Interviewer: The target is a bacterial DUF1289 domain-containing protein: MNQSITTTKNRATKPGSIKPNTTEAMRSLLSEIRRCIPLDLPEASLCGGKCLGCSKKMLEMLDTEVCFWESRLDDEVPGLADLKSLQRLAERTHKILKRNQLV

The starting nanobody, numbered sequentially and not by an antibody scheme, is: QVQLVESGGGLVQAGGSLRLSCAASGFTVGFFRTAWYRQAPGKEREWVAAINIIGGGTKYADSVKGRFTISRDNAKNTVYLQMNSLKPEDTAVYYCYVYSSNDYWGQGTQVTVSA

Modelled complex:
Amino acid sequence: MNQSITTTKNRATKPGSIKPNTTEAMRSLLSEIRRCIPLDLPEASLCGGKCLGCSKKMLEMLDTEVCFWESRLDDEVPGLADLKSLQRLAERTHKILKRNQLV
Amino acid sequence: QVQLVESGGGLVQAGGSLRLSCAASGFTVGFFRTAWYRQAPGKEREWVAAINIIGGGTKYADSVKGRFTISRDNAKNTVYLQMNSLKPEDTAVYYCYVYSSNDYWGQGTQVTVSA
């Protein structure tokens, strides 16, 4: 065994503050959402057609959650439920966009 | 603590198959984009395959496309690399990698493909 991954470091921790895994996971999930889902898709691309209103609603809901966490991760540690909720919303949004040929 | 443990490596004849596993502990692997890398003796570590968090999207290096398949089982917190039609050129230590700010790597598992 040549090496293992270790989280470096004895750093001082505040009581009740540290869940590095969930903060790292949320950053990873937020980055992936922006990479895979066009949150800034122009409304002109969403005009007309079958179920395009669902795509707009889902993109707006997802954008709201993404912006919320991006603005708060320095101050708030997400829980596992927050991660699962955002992941489910992202998967549902991606699925709807794929059906509407927007991804 | 965060750990990635690879297994499934070994010696196999050309044309054979192996399935590598990367078992994660200390975090949920399904929240991270994950990849396999490999390093042959005397060479730089090279990217092999990756799997996305959302939509199940996968990508492969040209040298393995069509022969290797990356997958993830979230219930087992494990990422797999199915390697088919193995060639001597595939001989390397294979590493599991998790894309994060801390760059988590596994210890590696040796794959040796004999002529």

Every structure and outcome here reflects a computer prediction of the interface, not an experimental measurement.

What does G55V do?

Designer: It is predicted to bind worse. The binder's Gly55, in CDR2, makes a backbone hydrogen bond to target Glu91, whereas the mutant has no reliable pose. A branch so close to the backbone may suit this loop poorly.

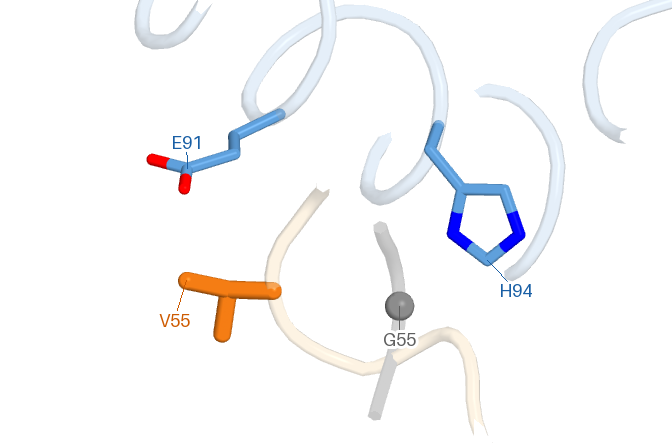
G55V near target Glu91 and His94, with the old side chain gray, the new one orange and target residues blue. Each close-up shows one of several predicted models, with close polar atoms joined by dashes; the text follows the consensus of the predictions, so the two can differ.

Interviewer: And F31M, in CDR1?

Designer: The modelled interface deteriorates sharply. Phe31 of the binder nestles against target Ala25, Leu80, Leu83 and Gln87, and its backbone hydrogen-bonds to Ser28. With methionine the placement is uncertain, perhaps because a flexible chain cannot match a flat ring on this largely nonpolar patch.

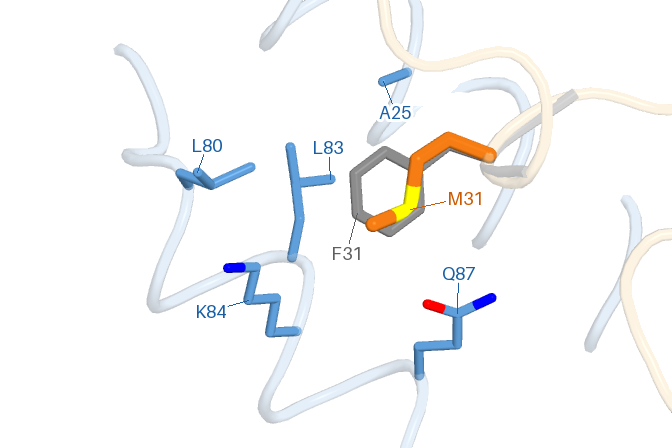
F31M with target Ala25, Leu80, Leu83 and Gln87.

Interviewer: What about F31L?

Designer: Predicted binding is much worse, with no dependable pose. Leucine keeps the position hydrophobic, so the patch seems to need size or shape as well.

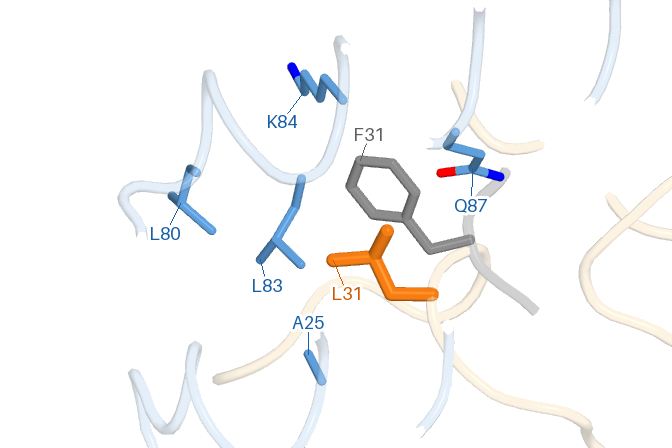
F31L among target Ala25, Leu80, Leu83 and Gln87.

Interviewer: How does F31W+Y99E fare?

Designer: The pair is predicted to be very harmful. It enlarges the binder's ring at 31 and puts a charge in CDR3, where Tyr99 only grazed target Ser28. No clear pose emerges, and this mutant alone cannot tell us which replacement is responsible.

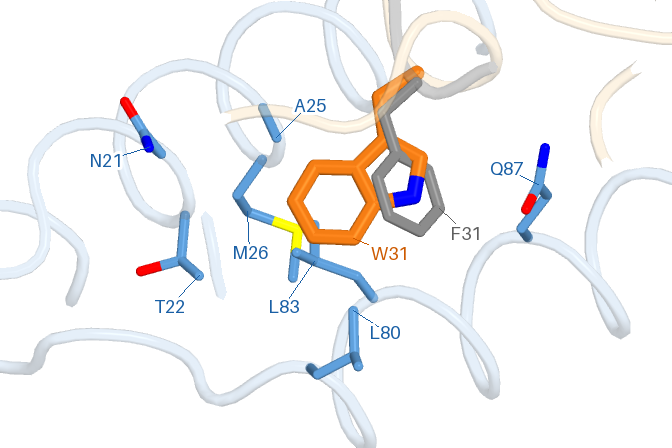
F31W with target Ala25, Leu80, Leu83 and Gln87.

Interviewer: What happens with G55K?

Designer: It is predicted to bind far worse. Lysine might seem a natural partner for target Glu91, but there is no trustworthy pose to show a salt bridge. Its long, charged chain may be hard to accommodate here.

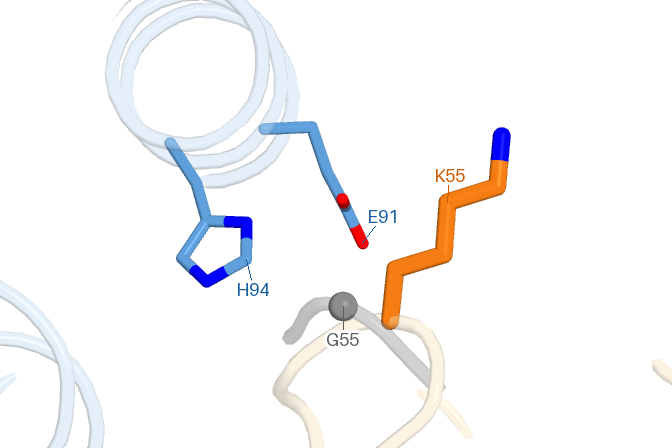
G55K beside target Glu91 and His94.

Interviewer: And F27T+I54L?

Designer: The modelled interface deteriorates badly. In the starting binder, Phe27 rests on target Asn21, while Ile54 lies against target Leu29, Glu32, Ile33, Ala90, Glu91 and His94. The mutant cannot be placed with confidence. Moving a branch in such close quarters could matter, as could losing the ring.

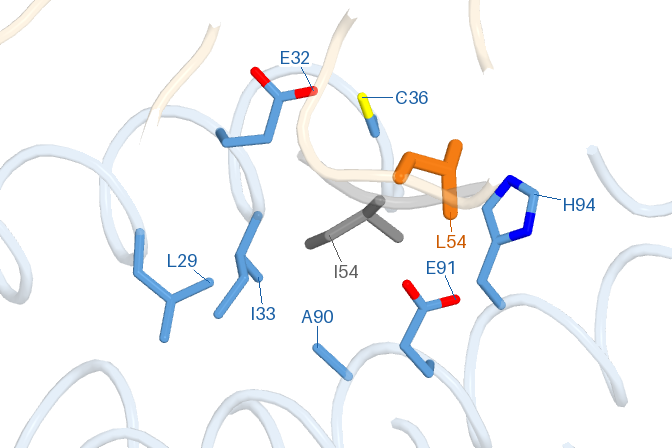
I54L among target Leu29, Glu32, Ile33, Ala90, Glu91 and His94.

Interviewer: What of F27M+F32T?

Designer: This mutant is predicted to bind much worse. It removes two CDR1 rings, including Phe32, which covered target Glu24, Ala25 and Ser28. Threonine offers that helix less surface, though with two replacements and an uncertain pose the cause stays open.

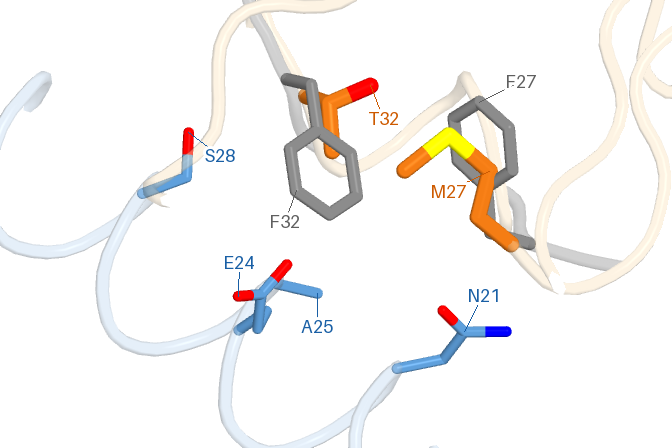
F27M+F32T with target Asn21, Glu24, Ala25 and Ser28.

Interviewer: How about F31L+F32V?

Designer: It is predicted to be strongly harmful. Both neighbouring aromatics in the binder become smaller aliphatic residues, and no convincing pose remains. F31L was already damaging alone, so this says little about valine.

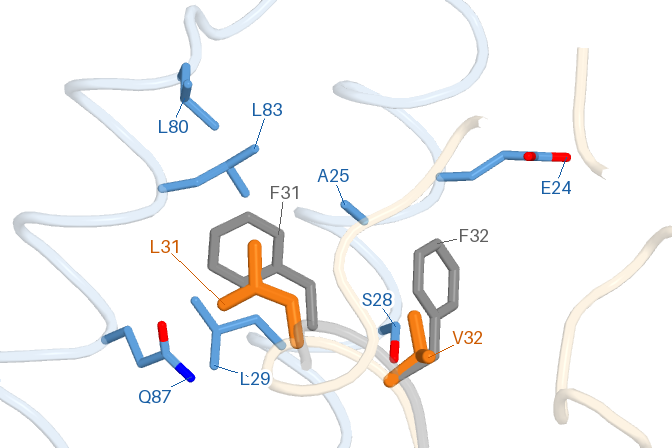
F31L+F32V near target Glu24, Ala25, Ser28, Leu80 and Leu83.

Interviewer: And F32S by itself?

Designer: Predicted binding is far worse, and the placement is unreliable. This isolates the binder's Phe32, suggesting that a small hydroxyl cannot substitute for a broad ring lying along the target helix.

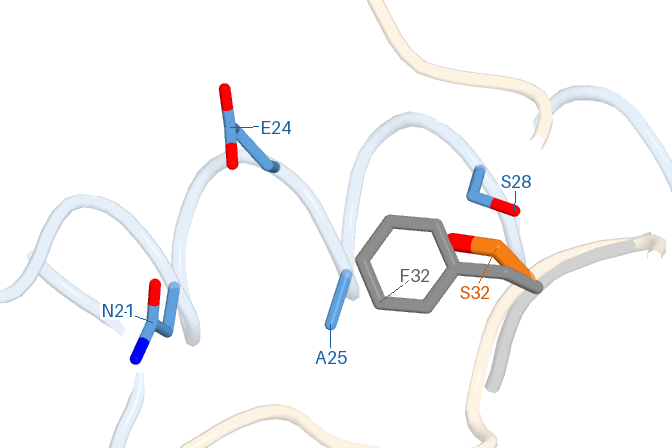
F32S beside target Asn21, Glu24, Ala25 and Ser28.

Interviewer: What does Y104G do in CDR3?

Designer: The modelled interface deteriorates greatly. The binder's Tyr104 only brushes target Glu24, and the mutant has no firm pose, so contacts do not explain it. Glycine may loosen the loop.

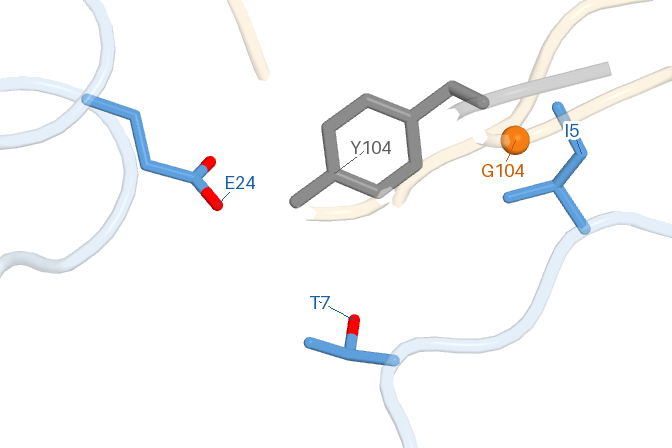
Y104G with target Ile5, Thr7 and Glu24.

Interviewer: And F31I?

Designer: It is predicted to bind much worse, again without a credible pose. Isoleucine joins leucine and methionine, strengthening the inference that the patch around target Leu83 prefers an aromatic ring. The starting sequence remains the working design.

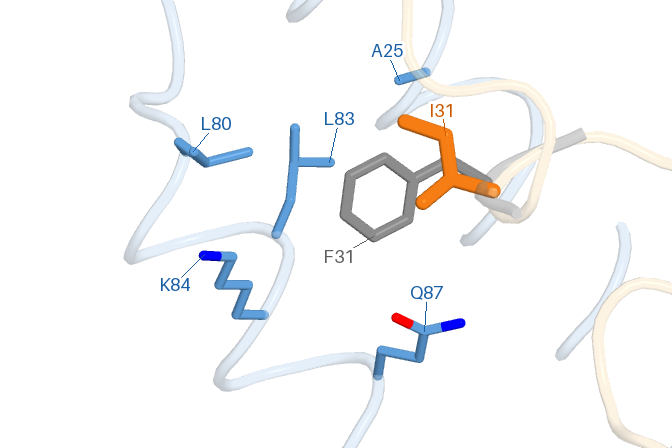
F31I among target Ala25, Leu80, Leu83 and Gln87.

Interviewer: What about T28D, in CDR1?

Designer: It is predicted to bind better and becomes the working design. The binder's Thr28 had no consistent target contact, and Asp28 only skims target Leu80. However, the pose shifts, and binder Arg33 now leans against target Arg35. Any benefit is probably indirect, since the aspartate's own contact explains little.

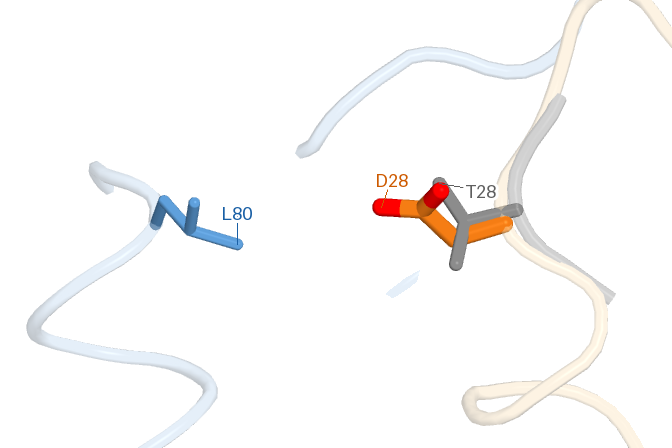
T28D near target Leu80.

Interviewer: How does S100L fare on that background?

Designer: It is predicted to be very harmful. Ser100, in the binder's CDR3, lightly touched target Glu24, and the leucine mutant has no dependable placement. A larger, greasy group may be unwelcome beside that carboxylate.

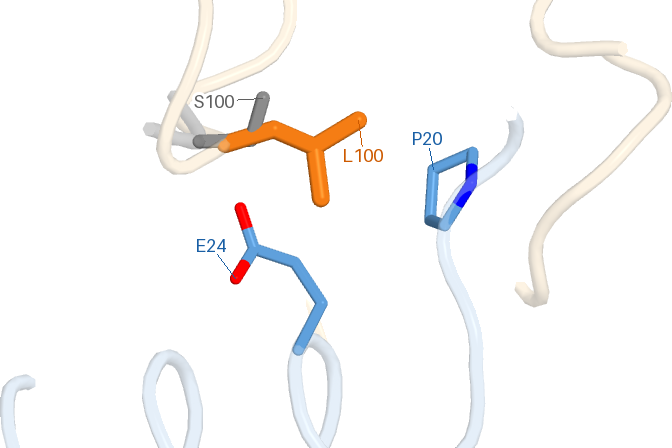
S100L with target Pro20 and Glu24.

Interviewer: And G55N?

Designer: The modelled interface improves, so G55N joins T28D in the working design. Glycine's backbone bond to target Glu91 gives way to asparagine packing against target His94. Binder Ile53 gains a backbone hydrogen bond to target Gln87, and binder Ile54 trades contact with target Glu91 for Cys36. Binder Asn52 loses its hydrogen bond to target Arg35. Compact, neutral and polar, asparagine may fit where valine and lysine did not, although those mutants lacked T28D.

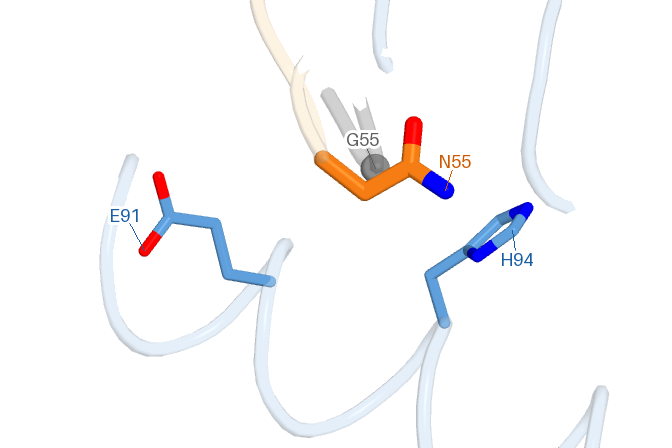
G55N beside target Glu91 and His94.

Interviewer: What does Y99E do as a single replacement?

Designer: It is predicted to bind far worse than the working design. Where tyrosine grazed target Ser28, binder Glu99 forms a salt bridge with target Arg35 but also approaches the negative Glu32. The hydrogen bond to target Glu24 passes from binder Ser100 to Ser101. Binder Arg33 loses its packing against target Arg35, and binder Lys59 no longer sits near that like charge. Repulsion from Glu32 and lost packing may outweigh the salt bridge.

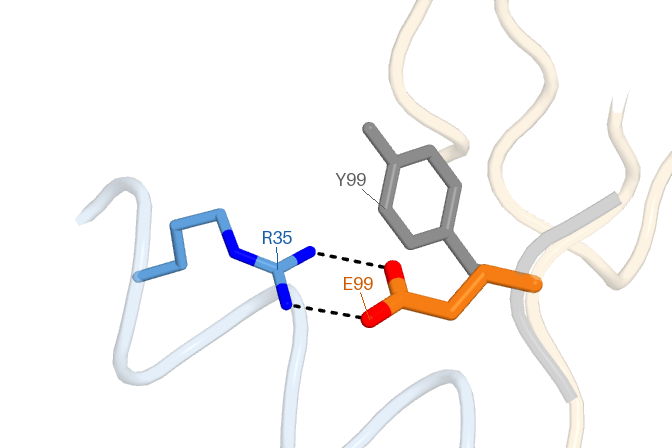
Y99E with target Arg35.

Interviewer: What about I54W?

Designer: The modelled interface deteriorates severely. The binder's Ile54 fits among target Glu32, Ile33, Cys36, Ala90 and His94, while the mutant has no reliable pose. Tryptophan is probably too bulky for this space between helices.

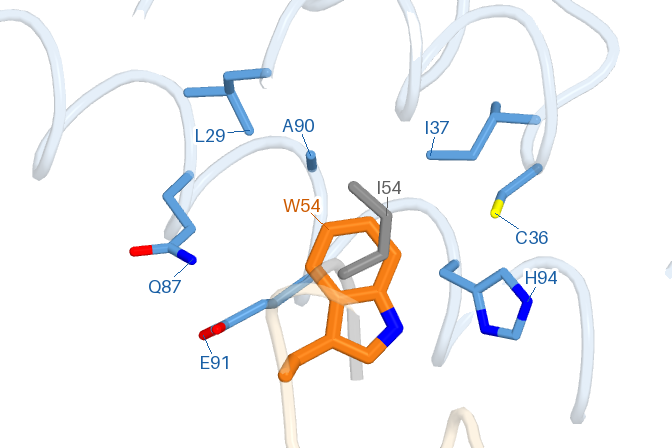
I54W among target Leu29, Cys36, Ala90, Glu91 and His94.

Interviewer: And F32D?

Designer: Predicted binding is much worse, with the placement in doubt. Like serine, aspartate removes the ring that covers target Glu24, Ala25 and Ser28, and its charge may also repel Glu24.

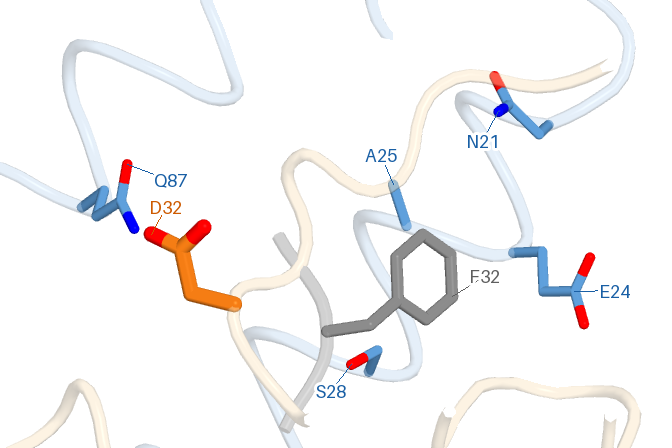
F32D near target Glu24, Ala25 and Ser28.

Interviewer: How does R33L+N55F turn out?

Designer: Together they are predicted to be highly harmful. Binder Arg33 lay against target Glu32 and Arg35, despite sharing the latter's charge, and binder Asn55 against target His94. The mutant has no clear pose. These polar surroundings may disfavor hydrophobic replacements, but the two effects cannot be separated.

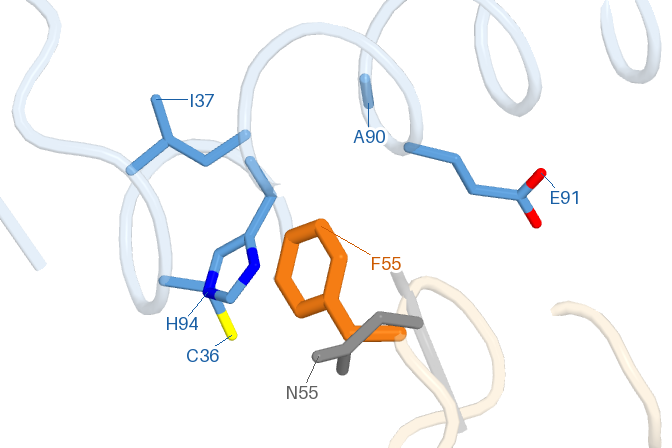
N55F with target Cys36, Ile37, Ala90, Glu91 and His94.

Interviewer: And F31W+N52G?

Designer: This pair is predicted to be helpful, and both enter the working design. Binder Trp31 keeps the packing against target Ala25, Leu83 and Gln87 and the backbone bond to Ser28, while exchanging Leu80 for Lys84. Binder Asn52 brushed target Glu32, Arg35 and Cys36, whereas glycine brushes only Glu32.

The pose shifts as well. Binder Asn55 gains hydrogen bonds with target Glu91, and binder Ile54 regains Glu91 while leaving Glu32. The backbone bonds from binder Gly26 and Gly30 to target Asn21 and Gln87 disappear. Tryptophan preserves an aromatic face and glycine may let CDR2 resettle, but neither can be credited alone. The earlier F31W+Y99E result may owe much to Y99E, which was damaging by itself.

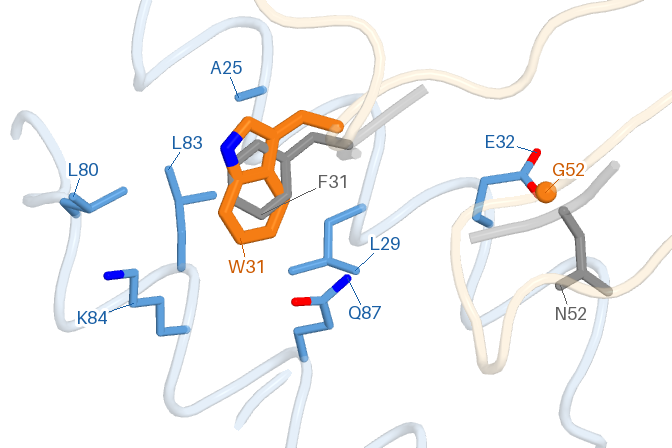
F31W+N52G with target Ala25, Glu32, Leu80, Leu83, Lys84 and Gln87.

Interviewer: Which design is best overall?

Designer: The one carrying T28D+F31W+N52G+G55N. It is predicted to bind far better than the start, with moderate confidence in its modelled interface. Its sequence is: QVQLVESGGGLVQAGGSLRLSCAASGFDVGWFRTAWYRQAPGKEREWVAAIGIINGGTKYADSVKGRFTISRDNAKNTVYLQMNSLKPEDTAVYYCYVYSSNDYWGQGTQVTVSA

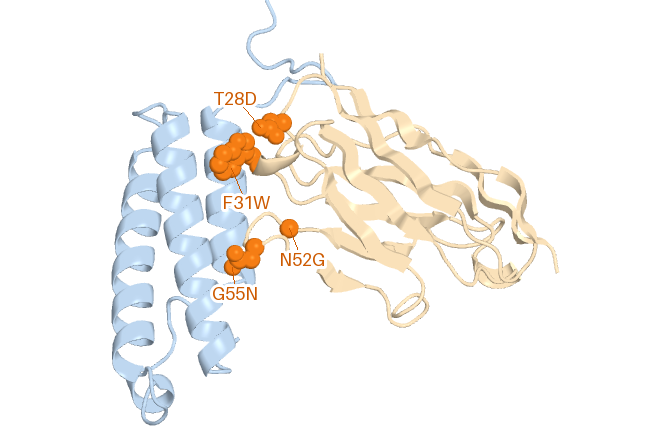
The whole final complex, with the target pale blue, the binder pale orange and side chains that differ from the start as orange spheres.

Interviewer: So what does this target want from a binder?

Designer: The predictions favor an interface carried by CDR1 and CDR2. Binder position 31 suits an aromatic ring against target Ala25, Leu83 and Gln87, with tryptophan favored in the company of Gly52. Position 32 suits phenylalanine along target Glu24, Ala25 and Ser28, while binder Arg33 lies against target Glu32 and Arg35.

In CDR2, the favored design keeps Ile53 against target Leu29 and Glu32, and Ile54 against target Ala90, Glu91 and His94. A small, neutral amide at binder position 55 hydrogen-bonds with target Glu91. Binder Asp28 appears to help indirectly, and binder Ser101 adds a hydrogen bond to target Glu24.

The predictions argue against nonaromatic residues at binder positions 31 and 32, great bulk at 54, and valine or lysine at 55. They also disfavor Y99E, S100L and Y104G, so light contact with the target does not make a CDR3 residue safe to replace.